# Tuning a minibinder against a DUF5335 family protein

The binder in this study covered a mixed surface on a DUF5335 family protein from Acidobacteriota: a helical stretch bearing aromatic side chains, a neighboring strand, and an acidic loop. Every structure here was modeled, so each effect on binding is a prediction rather than a measurement.

Target sequence: MTQTGKRHSWSTFLKFFSQQYQGRKTRIGVFEDGNDYWLESGLPLTGIDIDTHSDEPEVEIILGSFTHRVVNVRSITIHFSQSGEEDGIDVTSFDGKNTILRFEDV

Starting minibinder, 72 residues: QSYRYVRKRASELSEAQIEEIIRAAERDGVPDDDQAMVELILDGRQAFAVIRIDENGELIPGSVTVFIRVPQ

A model of the two together, with the target as the first chain:
Amino acid sequence: MTQTGKRHSWSTFLKFFSQQYQGRKTRIGVFEDGNDYWLESGLPLTGIDIDTHSDEPEVEIILGSFTHRVVNVRSITIHFSQSGEEDGIDVTSFDGKNTILRFEDV
Amino acid sequence: QSYRYVRKRASELSEAQIEEIIRAAERDGVPDDDQAMVELILDGRQAFAVIRIDENGELIPGSVTVFIRVPQ
């Protein structure tokens, strides 16, 4: 179920996340079929936006001057560290890619 | 006017607050996923909650984490 109510919650969550962690150092990576690599690191979180005009939403992750777009988004979840603190998000696509955004310690 | 969010875990919430969060998530429809996200008004304040979903599709009340918006 990824209909209107779920997408509203994603939009609300991403606004919260962007505001709460503005400027925090991050790393971003993509994980697919056992192929894992980090795209960028040490970049400040500027914002995360979602486009929900269709049944296949897109997420745009903005880290300073770096921008990463995730298409065909299936789910957005908060990642929690072992100590239970929120330390990032996971954005999964229907094609099986998992885009990982994680805070780096200062 | 700026805001900040106060995080509370299930152990810091009353049973009534947890029940209210669970009802809000159920009203929105529990997704086929391992996490539900819901926006609600909790005790007169805007809040955003995250609840884990077990393998049977049931919300786990003890997993509730809520972020309550407060003036800075």

At the outset, the binder's Y5, M37, E39, F48 and F67 met the target's helical stretch. Its Q35 and V50 lay against the target's strand, and its R7 and R9 reached the acidic loop. Each candidate made one or more replacements in the current lead, the best binder up to that point.

1. The first candidate combined R9Y in the binder's first strand with M37Q in its second. R9 had rested on target G84, and M37 on target F13 and T77. The pair was predicted to be unfavorable for binding. No reliable bound arrangement emerged. Losing a positive charge near the acidic loop or a nonpolar chain beside target F13 could have hurt, but the effects could not be separated.

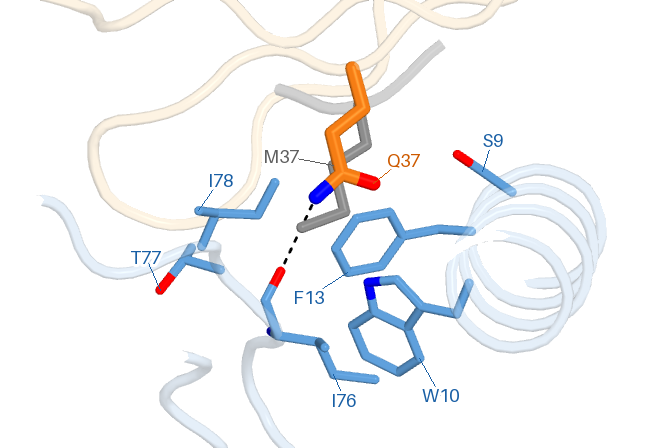
M37Q is shown with the old side chain in gray, the new one in orange, and target residues including F13 and T77 in blue. Here and below, any dashes link polar atoms that lie close in one sampled model; some don't hold up in repeat predictions, and the text doesn't count them.

2. F48L exchanged a third-strand ring, which had touched target F13, for a smaller branched chain. Predicted binding by this variant surpassed that of the starting design, and it became the current lead. L48 contacted target S9 and F13, while binder M37 left target T77 for S9, W10 and I78. Leucine probably preserved the nonpolar contact while making room for the neighboring methionine to settle.

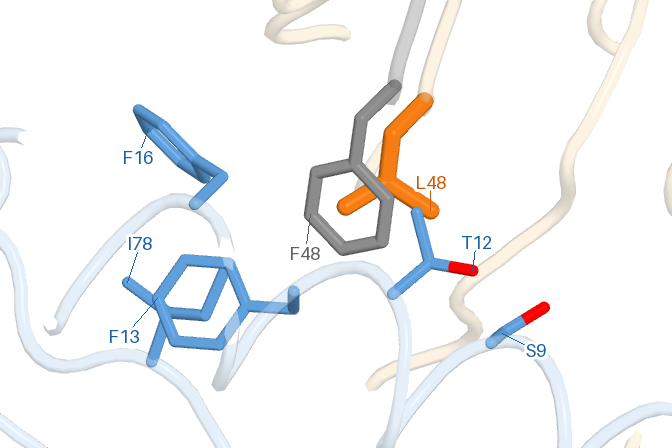
F48L is shown with target S9, T12, F13, F16 and I78.

3. D33Q removed the charge from a binder loop residue that had only grazed target S75 and T77. With D33Q in place, the target was predicted to be engaged worse than by the current lead. Glutamine stayed just as peripheral. Binder R9 gained a hydrogen bond to the backbone of target G84, but binder R7 and F67 lost their packing against target E85 and F80, respectively. The local contacts offered no clear explanation.

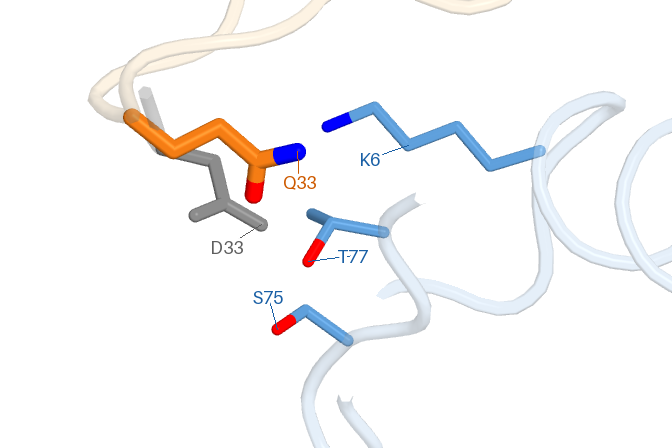
D33Q appears beside target K6, S75 and T77.

4. P31D put an acid in a binder loop where proline had leaned on target K6. In the prediction, the binder ended up binding worse. Yet binder D31 and D32 both formed salt bridges with target K6, and binder D33 formed one with target R74, although binder F67 lost target F80. Exposed salt bridges often contribute little, and these may not have repaid the loss of proline's packing and rigidity.

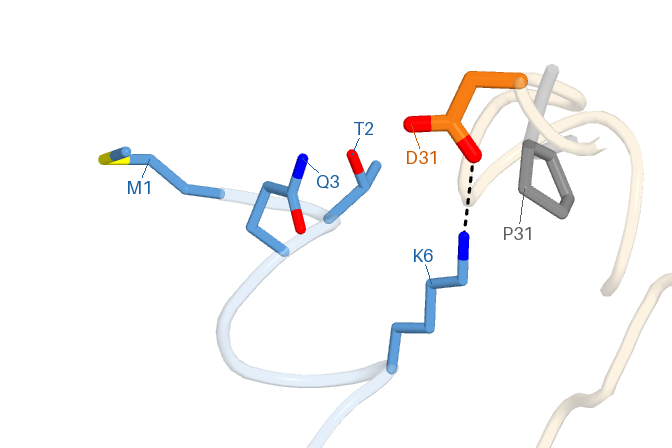
P31D is drawn with target M1, T2, Q3 and K6.

5. L48K placed a charge in the third strand, where leucine had contacted target S9 and F13. The replacement left a much weaker predicted binder. The complex could not be modeled with confidence. A likely cause was the cost of burying lysine's charge beside an aromatic patch that had accommodated both phenylalanine and leucine.

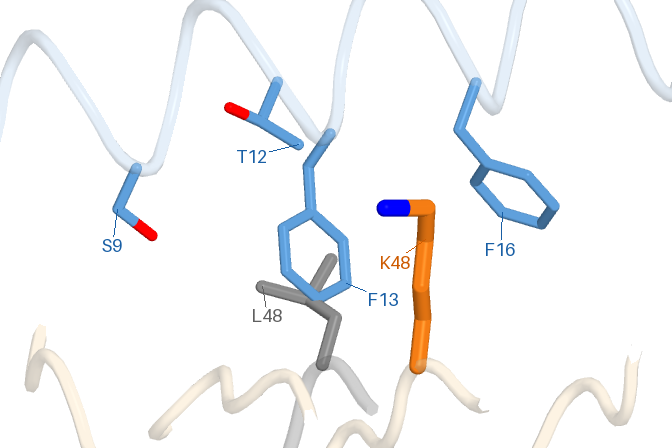
L48K is shown with target S9, T12, F13 and F16.

6. P31S swapped the loop proline lying against target K6 for a small polar residue. Checked computationally, it looked like a major downgrade. Serine made no lasting target contact, and binder V30 met target K6 instead. Binder R9 gained polar contacts with the acidic loop, but binder M37 lost target S9 and W10. Together with P31D, this suggested that proline held the loop in a useful shape.

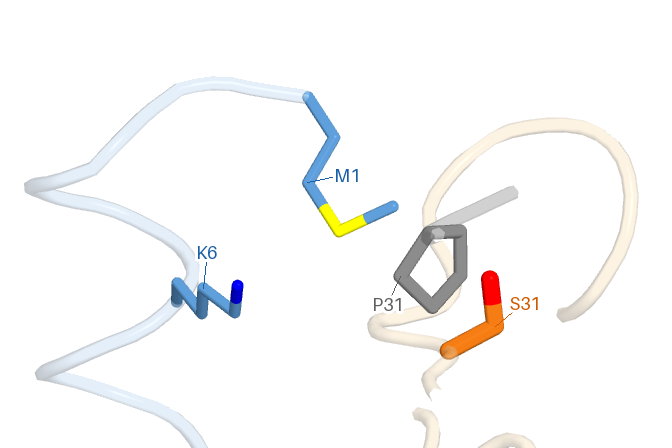
P31S appears with target M1 and K6.

7. E39A shortened a second-strand glutamate that had hydrogen-bonded to target H8 and T12 and also touched S9. The replacement was computed to be unfavorable for binding. Alanine still touched target T12, and a backbone hydrogen bond linked it to target S9, but the glutamate's hydrogen bonds were gone. Their loss plausibly explained the decline, along with binder M37 slipping off target S9 and W10.

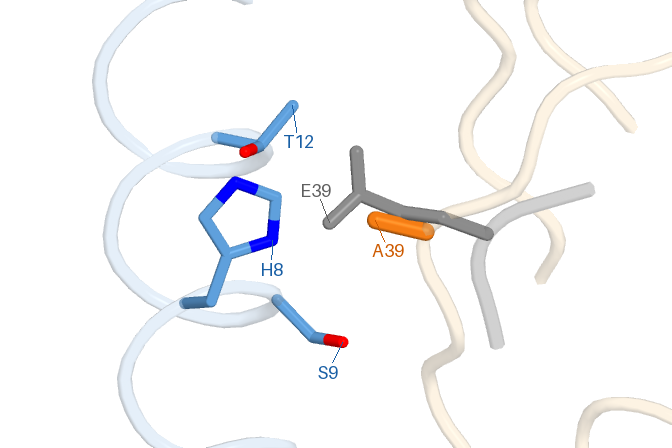
E39A is drawn beside target H8, S9 and T12.

8. E39M replaced the same glutamate, the partner of target H8, S9 and T12, with a long nonpolar chain. Modeled binding by this variant trailed far behind that of the current lead. No dependable placement on the target was found. Length alone was apparently insufficient, and methionine may have crowded a polar site where alanine had merely left space.

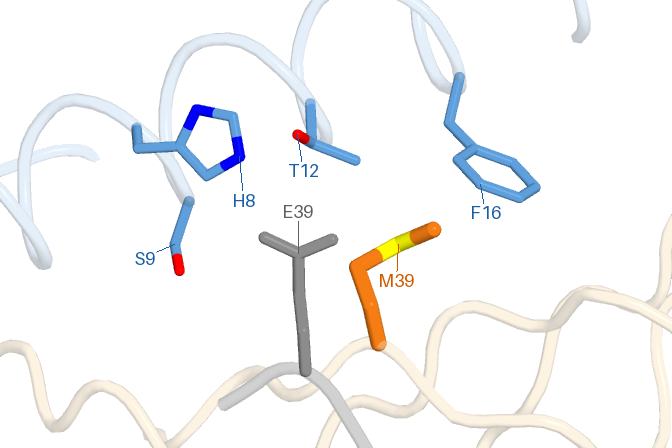
E39M is shown with target H8, S9, T12 and F16.

9. Q35Y introduced a ring into the second strand, where glutamine had lain against target T77 and I78 and hydrogen-bonded to the I78 backbone. With Q35Y in place, predicted engagement of the target was far worse than with the current lead. Tyrosine kept the bond to target I78 and reached target Q3, but the binder shifted, pulling its E39 off target T12 and its T65 off target F80. The ring was probably too bulky for the original fit.

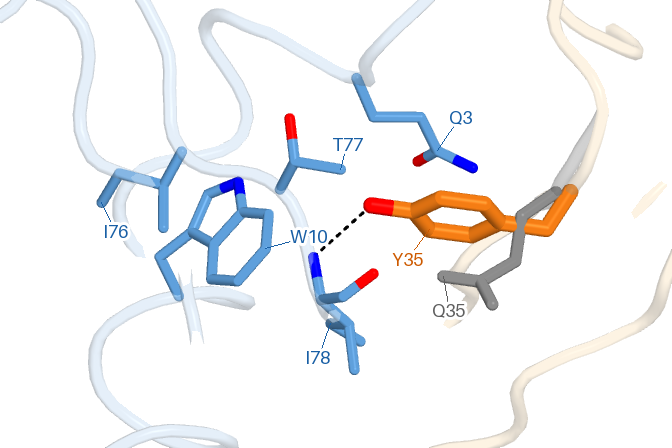
Q35Y is shown near target Q3, T77 and I78, with the old binder superimposed on the new pose.

10. D34P put proline at a binder loop position that had only brushed target T77. This time the binder ended up with better predicted binding, and the candidate became the current lead, carrying F48L and D34P. Proline touched target T77 just as lightly, so contacts did not explain the gain. It may have stiffened the loop leading into binder Q35.

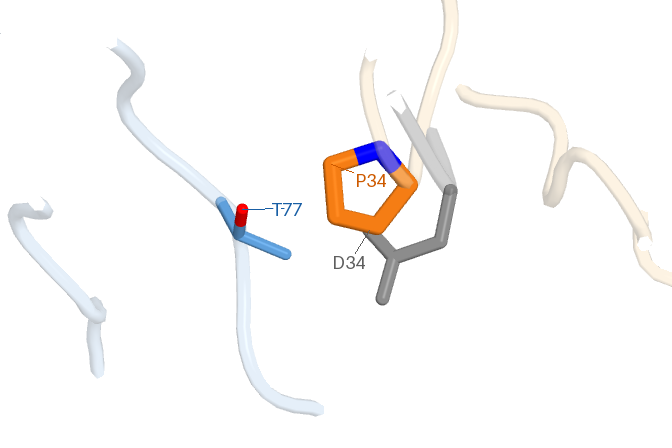
D34P appears next to target T77.

11. M37N and E39S shortened two second-strand side chains. M37 had nestled against target S9, W10 and I78, while E39 had hydrogen-bonded to target H8 and T12. Together they left a binder expected to be much weaker. N37 touched target F13 and had a backbone hydrogen bond with target S9, while S39 found no consistent partner. Lost nonpolar packing, lost side-chain hydrogen bonds or both could have been responsible.

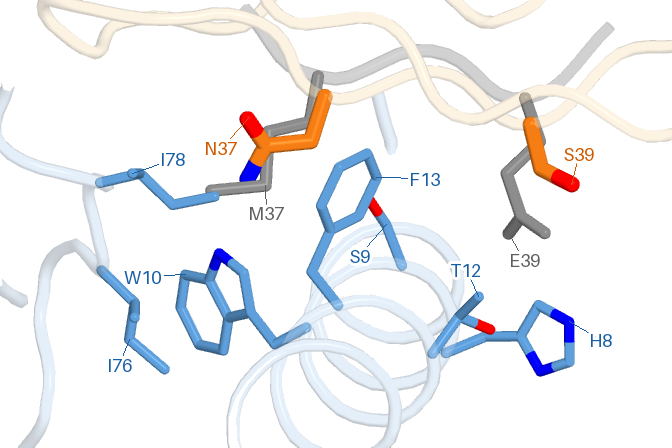
M37N and E39S are drawn with target residues including H8, W10, T12, F13 and I78.

12. Q35G removed the second-strand side chain that had met target T77 and I78 and bonded to the latter's backbone. In silico, it looked like a severe downgrade. The binder's position on the target became uncertain. Glycine offers no side-chain contacts and tends to destabilize strands, and either drawback might have mattered.

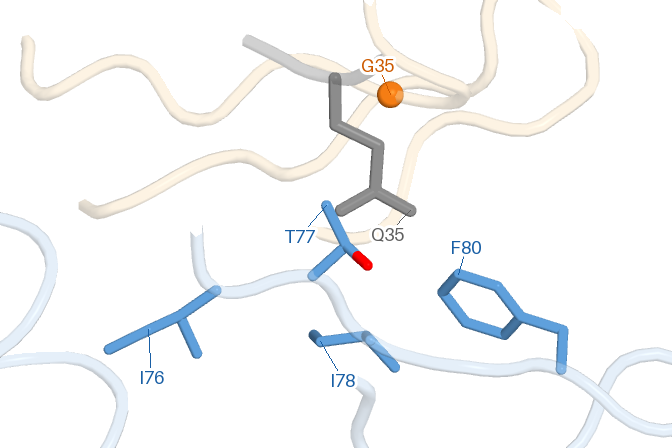
Q35G is shown with target I76, T77, I78 and F80.

13. Q35L came together with F67H in the fourth strand. Q35 had held target T77 and I78, and F67 had touched target F13, F16, F80 and E86. The combination was predicted to be highly unfavorable for binding. There was no trustworthy complex to inspect. Leucine cannot make glutamine's side-chain hydrogen bond, and binder position 35 had already seemed sensitive, but this candidate did not isolate either replacement.

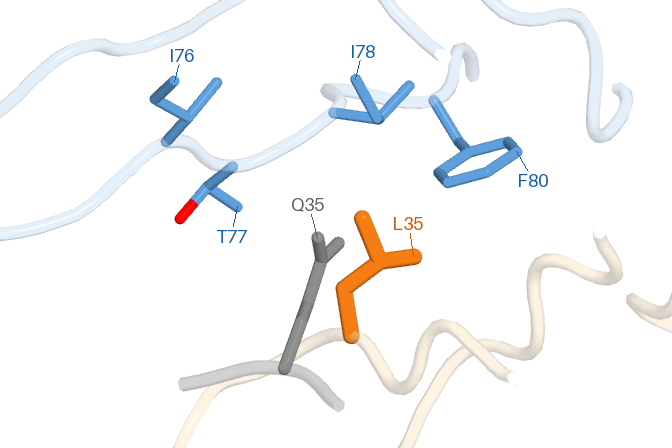
Q35L appears with target I76, T77, I78 and F80.

14. F67Y added a hydroxyl to the fourth-strand ring that had sat among target F13, F16, F80 and E86. Computed binding by this variant fell short of the current lead's. Tyrosine hydrogen-bonded to target E86 and kept target F13 and F16, but no longer touched F80. The new bond perhaps failed to offset the altered packing of a larger side chain.

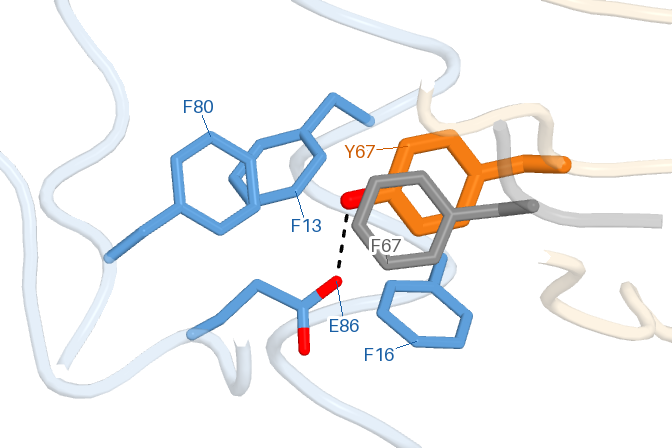
F67Y is drawn among target F13, F16, F80 and E86.

15. T65N and F67H both changed the fourth strand, where T65 had touched target F80 and F67 had contacted target F13, F16, F80 and E86. With both in place, the target was predicted to be engaged better, and this candidate became the current lead. Both new residues hydrogen-bonded to target E86, with N65 retaining target F80 and H67 retaining target F16. Binder R7 gave up its salt bridge to target E86, while binder R9 gained one to target E85. This reorganized polar network probably helped, though neither replacement could be credited alone.

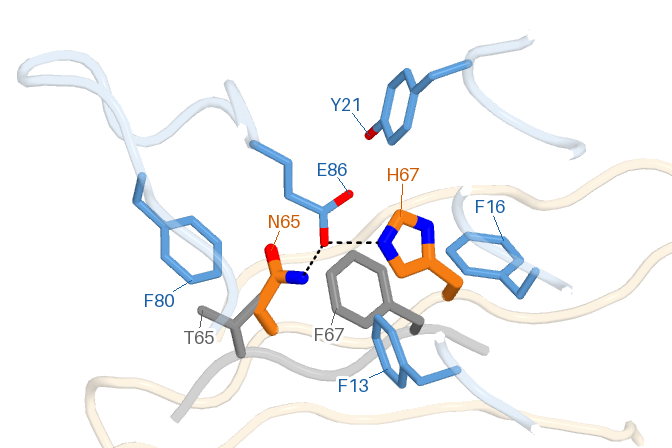
T65N and F67H are shown with target F13, F16, Y21, F80 and E86.

16. A49V enlarged a third-strand residue that had scarcely reached target F13. The binder ended up with about the same predicted binding as before, and the current lead was kept. Valine also made only glancing contact with target F13. Strand side chains alternate sides, so this one probably pointed away from the face used by binder L48 and V50.

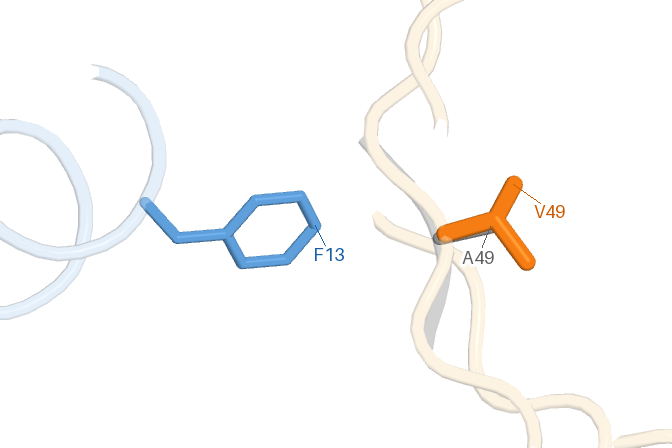
A49V appears beside target F13.

The best design overall was candidate 15, which carried F48L, D34P, T65N and F67H. It was predicted to bind far better than the starting design, and its interface was modeled with confidence.

Final sequence: QSYRYVRKRASELSEAQIEEIIRAAERDGVPDDPQAMVELILDGRQALAVIRIDENGELIPGSVNVHIRVPQ

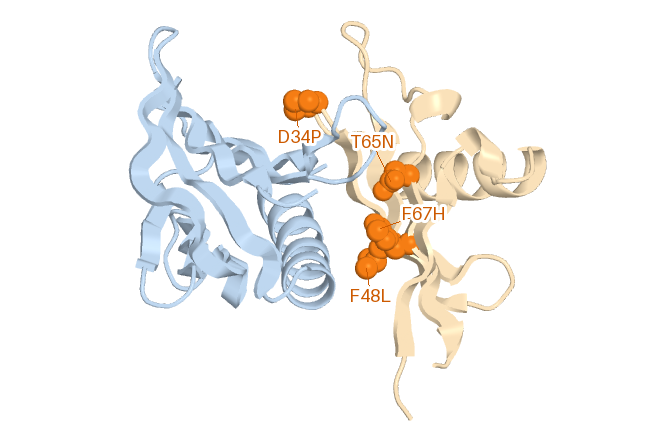
The whole final complex is shown with the target in pale blue, the binder in pale orange, and side chains that differ from the start as orange spheres.

Against the target's nonpolar patch, the predictions favored nonpolar side chains of moderate size. In the final model, binder M37 fitted against target W10, F13, I76 and I78, and binder L48, preferred over phenylalanine, covered target F13 and F16. The binder's V50 and Y5 also touched this patch, though neither was varied.

Around that center, the predictions favored well-placed polar groups: glutamine at binder position 35 for the backbone of target I78, glutamate at 39 beside target T12, and asparagine at 65 paired with histidine at 67 for target E86. Binder R7 and R9 supplied positive charge opposite target E85. In the binder's loop, the preferred residues were proline at 31 and 34 and aspartate at 33, which ended in a salt bridge with target K6.

The models argued against lysine at binder position 48, tyrosine or glycine at 35, nonpolar residues at 39, and the combinations that made 37 polar. They also cautioned against trading a good fit for extra salt bridges or hydrogen bonds, since P31D and F67Y added such contacts and were still predicted to bind worse.